Antibody Fv variants against a Bacteroidota DNA repair protein

The target is a DNA repair protein from Bacteroidota: MDIVWAHFDTSEIDYRESFYALYLNQANKVLGIKKISKCGITSTLVDVRIILQAALLCNATGFIVSHNHPSENLRPSPEDFKMTKKIKDASDLLSIRLLDHLILTSTEHLSFADEGYL

The starting Fv, with heavy (HC) and light (LC) chains each numbered sequentially: VH: EVQLVESGGGLVQPGGSLRLSCAASGFTFSDFSMNWVRQAPGKGLEWVGEIKPKSKGGTTHYAESVKGRFTISRDDSKNSLYLQMNSLKTEDTAVYYCARKLRRGDPKDSSEWLLAPWGQGTTVTVSS VL: DIVMTQTPLSLSVTPGQPASISCKSSQSLEYGDMKGYVNWVLQKPGQSPQRLIYEDSKRASGVPDRFSGSGSGTDFTLKISRVEAEDVGVYYCMQDMLPYTFGQGTKLEIK

In silico complex, binder last:
């Protein structure tokens, strides 16, 4: 959590959606963090190829994706669920495990894994 | 036998504060998310908030109606769940129940499910 | 927040007859493979609530097999195949995707 929040711009976390991927090895050590997108206040464009390309290049066995909700609403949108499924299906084909999807607000977070959404 | 016993209810004036407790026994308290649910007189059930186990960061979530005024905490060494209620309003008048969140999965883990995820409730009255 | 709308709000049933309670959500509770977010709870007179059905259709341990849950998407149903006197109380549906919400309740009475 803290390493993920450290990469969000505090002036933007309330105003813009940003999407990050955190890459891990089998020992759960961080291999790297990549910003995937930065877009408008209410939506984020995500390219699954870029997420998985980076995972392959750093030899990740697992990864965590995160994005913020400027609205301060922790509830995932239907689009968030659809995007998460797309990422998971693609990563499963490559044998790279999507470990979690985190939704962040300025003060709180929601874990797809903890809620049983993953 | 799973037991949840709420305490700390009473009469309080609007703007006041009150702290509810829930004593748990009969299960490994530290493994479970815990919830507060309330029921206003003659009304239906309303979820108040949830706290995750410390193994999942102890994360809290609240209903919008109480966000910023209520704080949920837990003490795993005492098998206890707490609800700190500040800036109380008359619409907070209710019976407050603590409830264990059941794990999603196979009902074979549900031997703990024979007991309702509930306590007996403690009454909070917010009145001038 | 997801609104859970129960119908009917009150039900009077002759002993031995079936009963059916509907619960509709304001948004789908099914996202591809992810489902099983609806619970049914009974509050008997003077008692604390107790769980009957979880994960849309699974009976909690100790719940008689005359209770069944079904549904998908936005439409969920609790059925009692033969109502008995002990089934009196208020039935709530509840969805457990944060933030959790309950239906208004359905009061079941015996004729």
């Amino acid at each position: 959590m803290d390493i993920v929040w450290a990469h969000f711009d505090t002036s933007e976390i309330d105003y813009r959606e940003s999407f990050y991927a955190l890459y891990l090895n089998q020992a759960n050590k961080v291999l790297g963090i990549k910003k995937i997108s930065k877009c408008g206040i209410t939506s984020t464009l995500v390219d699954v190829r870029i997420i998985l390309q980076a995972a392959l290049l750093c030899n990740a066995t697992g990864f965590i994706v995160s994005h913020n909700h400027p609205s301060e609403n922790l509830r995932p949108s239907p689009e968030d669920f659809k995007m998460t499924k797309k990422i998971k299906d693609a990563s499963d084909l490559l044998s790279i495990r999507l470990l979690d999807h985190l939704i962040l607000t300025s003060t709180e977070h929601l874990s797809f894994a903890d809620e049983g959404y993953l | 036998e799973v037991q949840l016993v709420e305490s700390g209810g009473g009469l309080v004036q609007p703007g006041g504060s009150l702290r509810l407790s829930c004593a748990a026994s009969g299960f490994t308290f530290s493994d479970f998310s815990m919830n507060w649910v309330r029921q206003a007189p003659g009304k239906g059930l309303e979820w108040v908030g949830e706290i995750k186990p410390k193994s999942k960061g102890g994360t809290t979530h609240y209903a919008e109606s109480v966000k910023g005024r209520f704080t949920i905490s837990r003490d795993d060494s005492k098998n206890s769940l707490y609800l700190q209620m500040n800036s109380l309003k008359t619409e907070d008048t209710a019976v407050y129940y603590c409830a264990r969140k059941l794990r999603r999965g196979d009902p074979k883990d549900s031997s703990e499910w024979l007991l309702a995820p509930w306590g007996q409730g403690t009454t909070v009255t917010v009145s001038s | 927040d997801i609104v859970m709308t129960q119908t009917p709000l009150s039900l009077s049933v002759t002993p031995g007859q079936p009963a059916s309670i509907s619960c509709k959500s304001s948004q789908s509770l099914e996202y591809g493979d992810m489902k099983g977010y609806v619970n049914w709870v009974l509050q008997k007179p003077g008692q604390s609530p107790q769980r009957l059905i979880y994960e849309d259709s699974k009976r909690a341990s100790g719940v008689p097999d005359r209770f069944s849950g079904s549904g998908s998407g936005t439409d969920f149903t609790l059925k009692i195949s033969r109502v008995e006197a002990e089934d009196v109380g208020v039935y709530y549906c509840m969805q457990d995707m944060l933030p959790y919400t309950f239906g208004q309740g359905t009061k079941l009475e015996i004729k």

Every structure and binding outcome here is a computed prediction, not a measurement.

1. With the starting Fv as the reference, what do HC K56Y and LC Y31R do? Predicted affinity is far lower. In the reference, HC K56 rests against target D114 and LC Y31 against target F81. The variant cannot be placed reliably, but removing a positive charge beside an acid and adding one beside a nonpolar ring may both be costly.

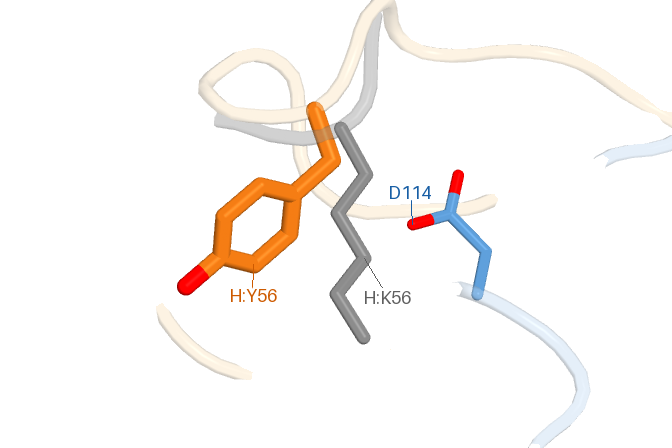
HC K56Y overlaid on the reference pose near target D114, with the old side chain gray, the new one orange and the target blue. Dashes in these pictures mark polar contacts in a single prediction; a bond that most other predictions lack is treated as absent in the text.

2. How does a design with LC Y31F and LC Y100I fare? Computed binding goes down. The first edit removes a hydroxyl from the ring that meets target F81, and the second replaces a tyrosine that only grazes target E115. The new pose is uncertain, and neither edit can be singled out.

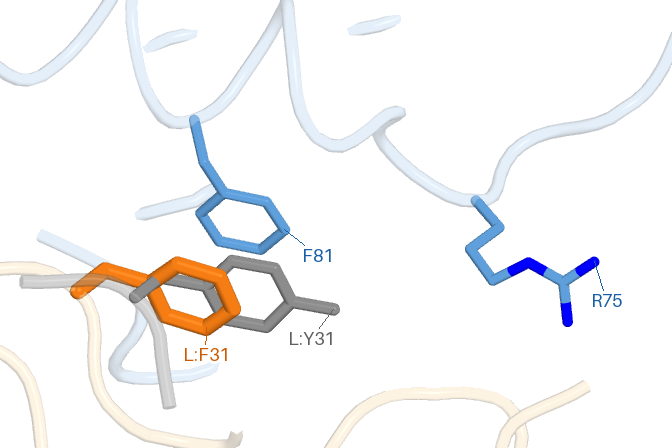
LC Y31F with target R75 and F81.

3. What follows from LC Q27V with LC Y31P? Predicted affinity is about the same, and the reference stays. LC V27 gives up a faint contact with target R75, while LC P31 lies against target F81 as the tyrosine does. That contact apparently does not require an aromatic ring.

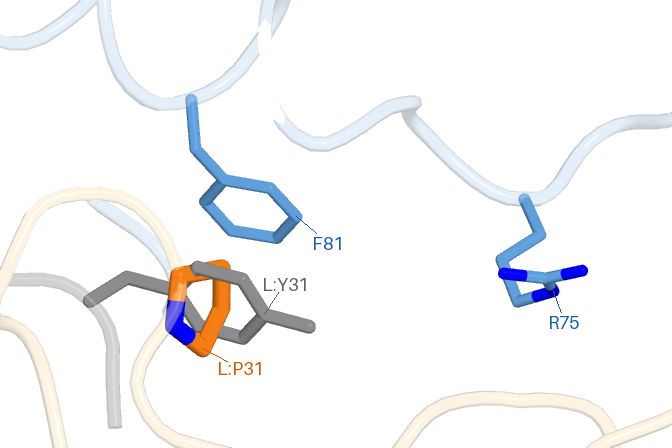
LC Y31P with target R75 and F81.

4. Does binding change with HC K56P and LC Y100I? The pair is predicted to destabilize the complex. Proline cannot offer target D114 the lysine's charge, and it restricts the loop backbone. Either could matter, as could the change beside target E115, but there is no dependable pose to check.

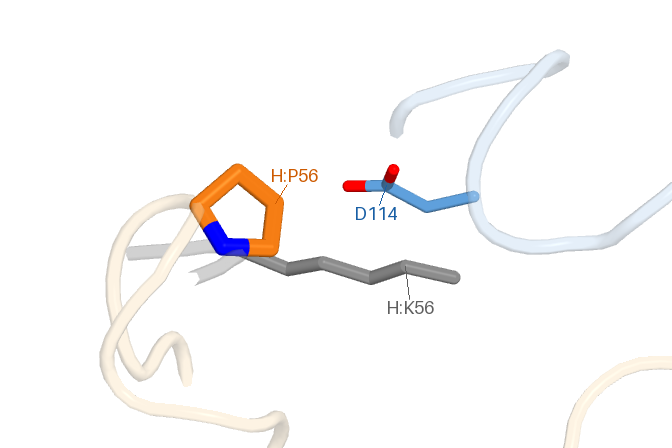
HC K56P overlaid on the reference pose, with target D114.

5. What happens when LC Y31V accompanies LC M97Y? Computed binding goes down sharply. Both original residues touch target F81, and LC M97 also meets target Y117. A rigid tyrosine may fit poorly where flexible methionine sits, though the variant's placement is unresolved.

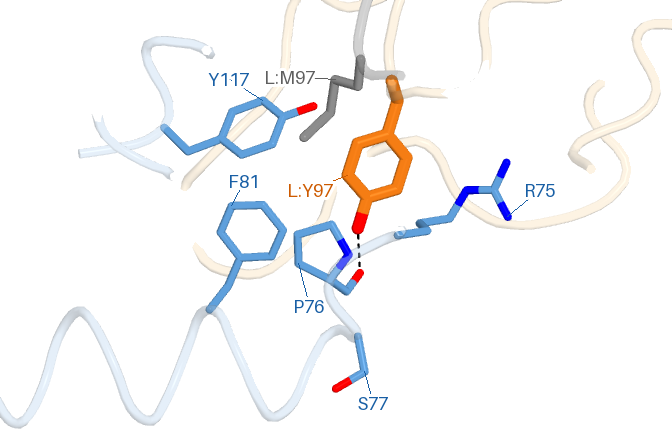
LC M97Y with target R75, P76, S77, F81 and Y117.

6. How do LC D33L and LC L98F compare with the reference? Predicted affinity is lower. LC D33 originally brushes target K85, while LC L98 lies against target E115 and forms backbone hydrogen bonds to target R75 and Y117. A bulky ring might disturb those bonds, but the model settles on no clear arrangement.

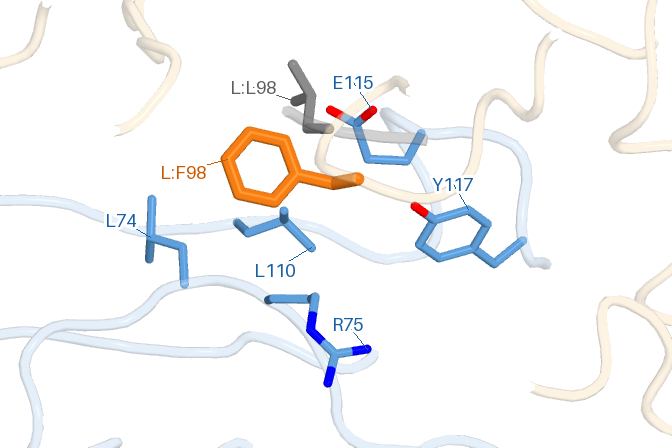
LC L98F with target L74, R75, L110, E115 and Y117.

7. What is the effect of LC A60D plus LC L98M? Computed binding holds roughly level, so neither edit is kept. LC position 60 has no lasting target contact either way. LC M98 keeps the contact with target E115 and the backbone bond to Y117, and reaches target L110. Losing the bond to target R75, and the contact between HC T59 and target H109, may offset that gain.

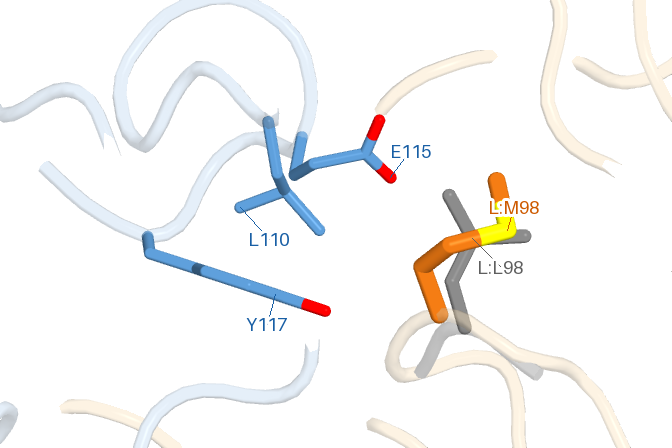
LC L98M with target L110, E115 and Y117.

8. Where do HC L114G and LC M97L leave the design? Predicted affinity is essentially unchanged, and the reference stands. HC position 114 does not engage the target, and LC L97 still meets target F81 and Y117. Changes elsewhere seem to cancel: for example, LC D33 gains a salt bridge to target K88, while HC H61 loses its hydrogen bond to the target H109 backbone.

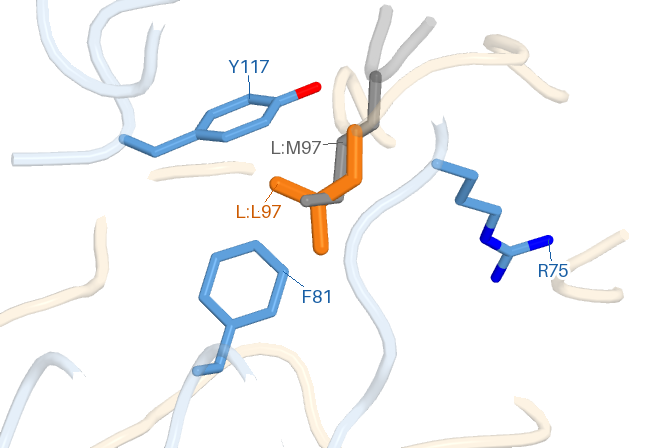
LC M97L with target R75, F81 and Y117.

9. What comes of combining HC R104S with LC Y31F? They are predicted to destabilize the complex greatly. HC R104 only skims target E115 and G116, yet its charge may suit that acidic stretch. With LC Y31 also altered beside target F81, and no trustworthy pose, the cause remains open.

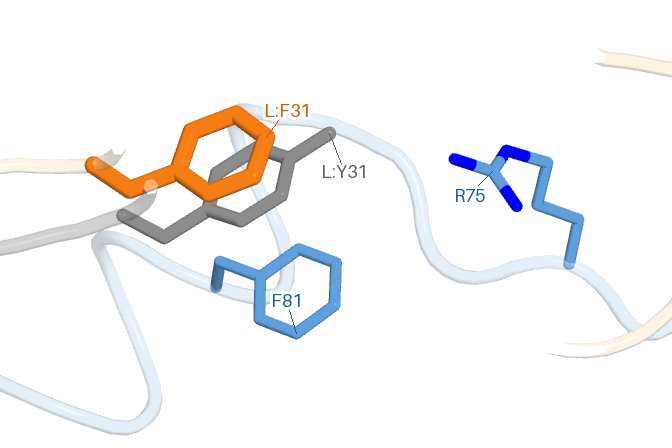
LC Y31F overlaid on the reference pose, with target R75 and F81.

10. How does the complex respond to HC R103S and LC L98M? Computed binding goes up, and this design becomes the reference. LC M98 again reaches target L110 and keeps the backbone bond to target Y117 but not R75. LC P99 replaces LC I2 against target R75. HC position 103 makes no stable contact before or after, so the contacts do not clearly explain why this pair outperforms design 7.

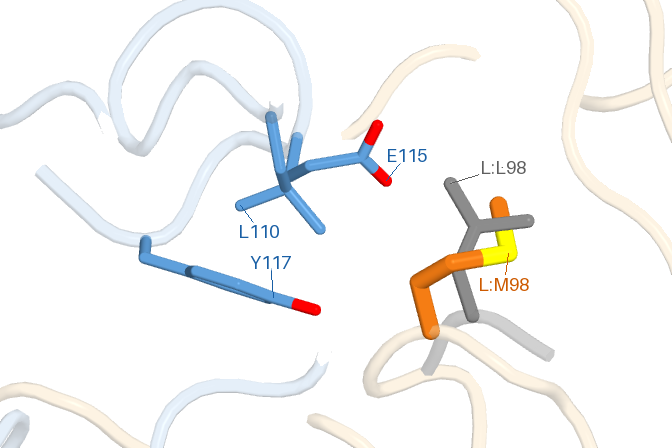
LC L98M with target L110, E115 and Y117.

11. What do LC D33Y and LC M97I do together? Predicted affinity is much higher, and both edits pass into the new reference. LC position 33 trades the salt bridge it has with target K85 in design 10 for packing along target K85, K88 and D89, plus a hydrogen bond to D89. Tyrosine plausibly suits this helix because its ring can lie on lysine's carbon chain while its hydroxyl finds a polar partner. LC I97 adds target P76 to the contacts with F81 and Y117, and LC Q27 now bonds to the target P76 backbone. Either edit may contribute.

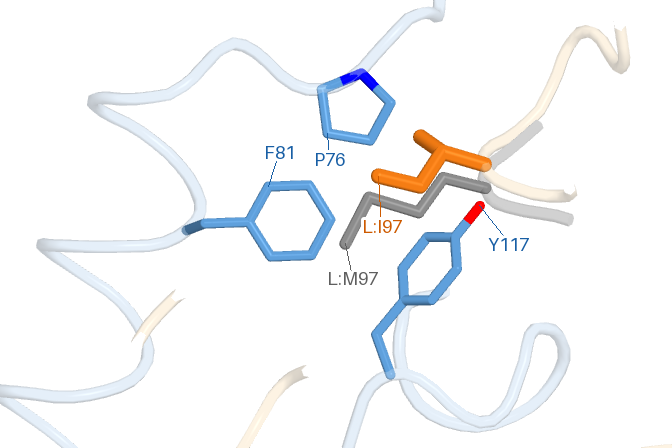
LC M97I with target P76, F81 and Y117.

12. Do HC K56H and HC R104T alter the prediction? Computed binding goes down steeply. In the reference, HC K56 hydrogen-bonds to the backbone of target D114, and HC R104 lightly touches target E115, G116 and Y117. Removing positive charge near these acids is a plausible cause, although the new geometry is uncertain.

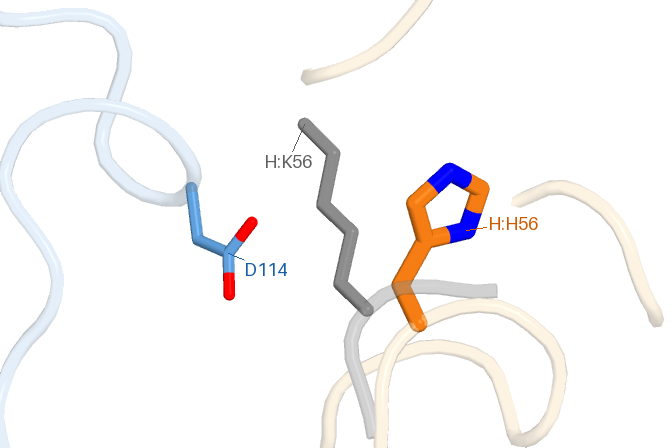
HC K56H overlaid on the reference pose, with target D114.

13. What results from LC Y33D with LC Y37F? The edits are predicted to destabilize the complex strongly. LC D33 restores the salt bridge to target K85 but gives up target K88 and D89, and LC Q27 loses its hold on target P76 and P78. LC F37 retains target Y117 and adds F81, so the shorter side chain at LC position 33 seems the likelier cause.

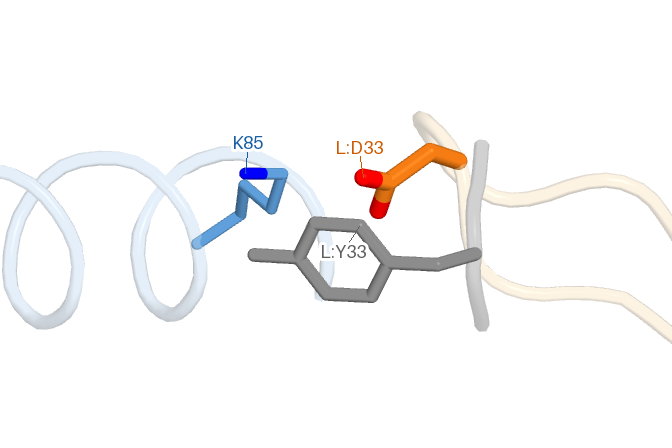
LC Y33D near target K85, with the old binder overlaid on the new pose.

14. How does a design carrying HC K56V and LC Q27N perform? Its predicted affinity is far lower. LC Q27 in the reference hydrogen-bonds to target R75 and the P76 backbone, and leans on target P78. Asparagine may be too short to do the same, and valine's side chain cannot hydrogen-bond to target D114. No reliable pose confirms either explanation.

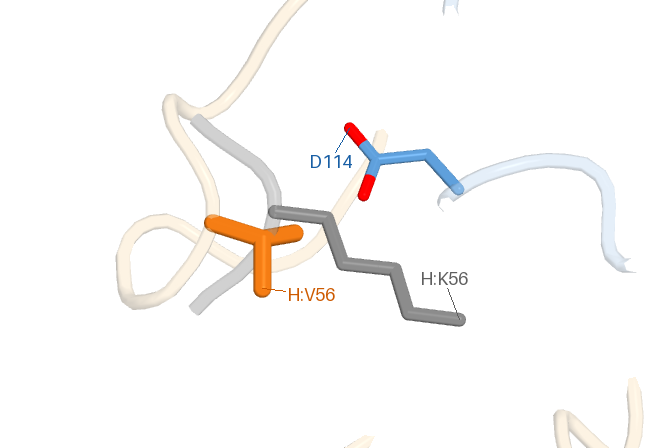
HC K56V overlaid on the reference pose, with target D114.

15. What about HC S103T together with LC Y33N? Computed binding goes down by a wide margin. HC S103 has no regular target partner, whereas LC Y33 spans target K85, K88 and D89. Asparagine probably cannot cover that surface, though the variant's position on the target is unclear.

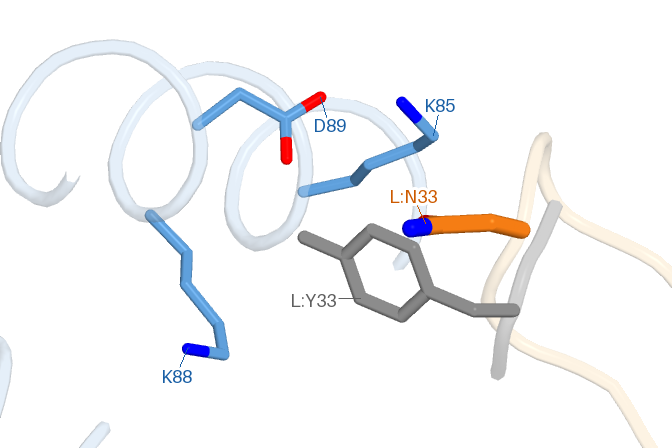
LC Y33N with target K85, K88 and D89.

16. What changes with HC K56H and LC G32Y? Predicted affinity is much lower, and the binder sits differently. HC H56 leaves target D114 and only glances off target M1, L99 and A113. LC Y32 lies against target P78, F81 and K82, whereas the glycine just reaches target K85. The new packing apparently fails to make up for the original arrangement.

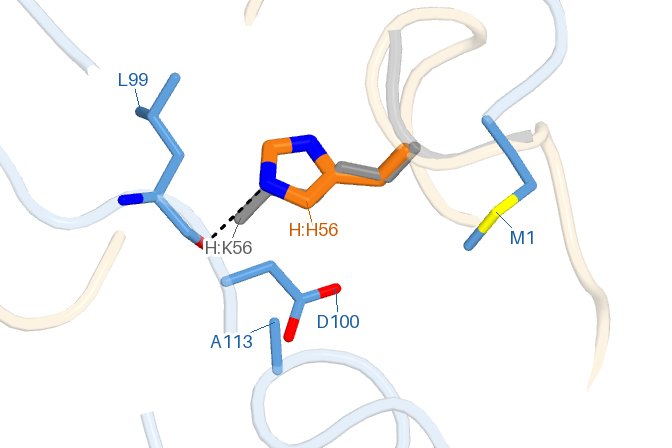
HC K56H near target M1, L99, D100 and A113, with the old binder overlaid on the new pose.

17. How do LC Y33D and LC M98L affect the complex? They are predicted to destabilize it severely. LC L98 keeps the methionine's partners, but LC D33 holds only a salt bridge to target K85, and HC K56 loses its bond to the target D114 backbone. As in design 13, the missing tyrosine is the leading suspect.

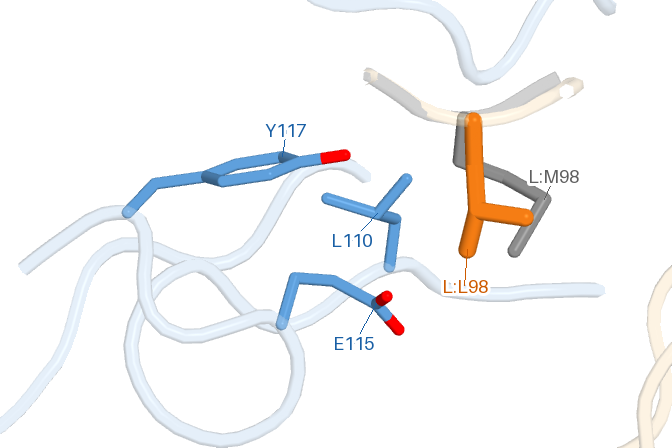
LC M98L with target L110, E115 and Y117.

Design 11 is the best overall, with far higher predicted affinity than the start. It carries HC R103S and LC D33Y, M97I and L98M: VH: EVQLVESGGGLVQPGGSLRLSCAASGFTFSDFSMNWVRQAPGKGLEWVGEIKPKSKGGTTHYAESVKGRFTISRDDSKNSLYLQMNSLKTEDTAVYYCARKLSRGDPKDSSEWLLAPWGQGTTVTVSS VL: DIVMTQTPLSLSVTPGQPASISCKSSQSLEYGYMKGYVNWVLQKPGQSPQRLIYEDSKRASGVPDRFSGSGSGTDFTLKISRVEAEDVGVYYCMQDIMPYTFGQGTKLEIK

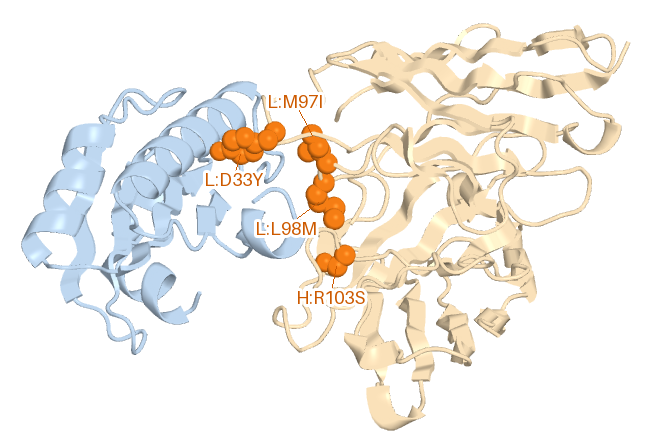
The whole final complex, with the target pale blue, the binder pale orange and side chains that differ from the start as orange spheres.

The predictions favor an interface carried largely by the light chain. They prefer tyrosine at LC 33, along target K85, K88 and D89, and an aliphatic residue such as isoleucine at LC 97, against target P76, F81 and Y117. LC Y31, M34 and Y37 add packing around those target rings. Methionine or leucine at LC 98 can meet target L110 and E115 while its backbone bonds to target Y117, and glutamine at LC 27 bonds to target R75 and P76.

On the heavy chain, the predictions favor keeping positive charge near target D114 and E115: HC K52 forms a salt bridge with E115, HC K56 bonds to the D114 backbone, and HC R104 lies nearby. HC H61 adds a hydrogen bond to the target H109 backbone.

They disfavor replacing HC K56, HC R104 or LC Y100, placing short polar residues at LC 33, and introducing aromatic rings at LC 32, 97 or 98. Because every edit comes paired with another, each of these single-position preferences is an inference.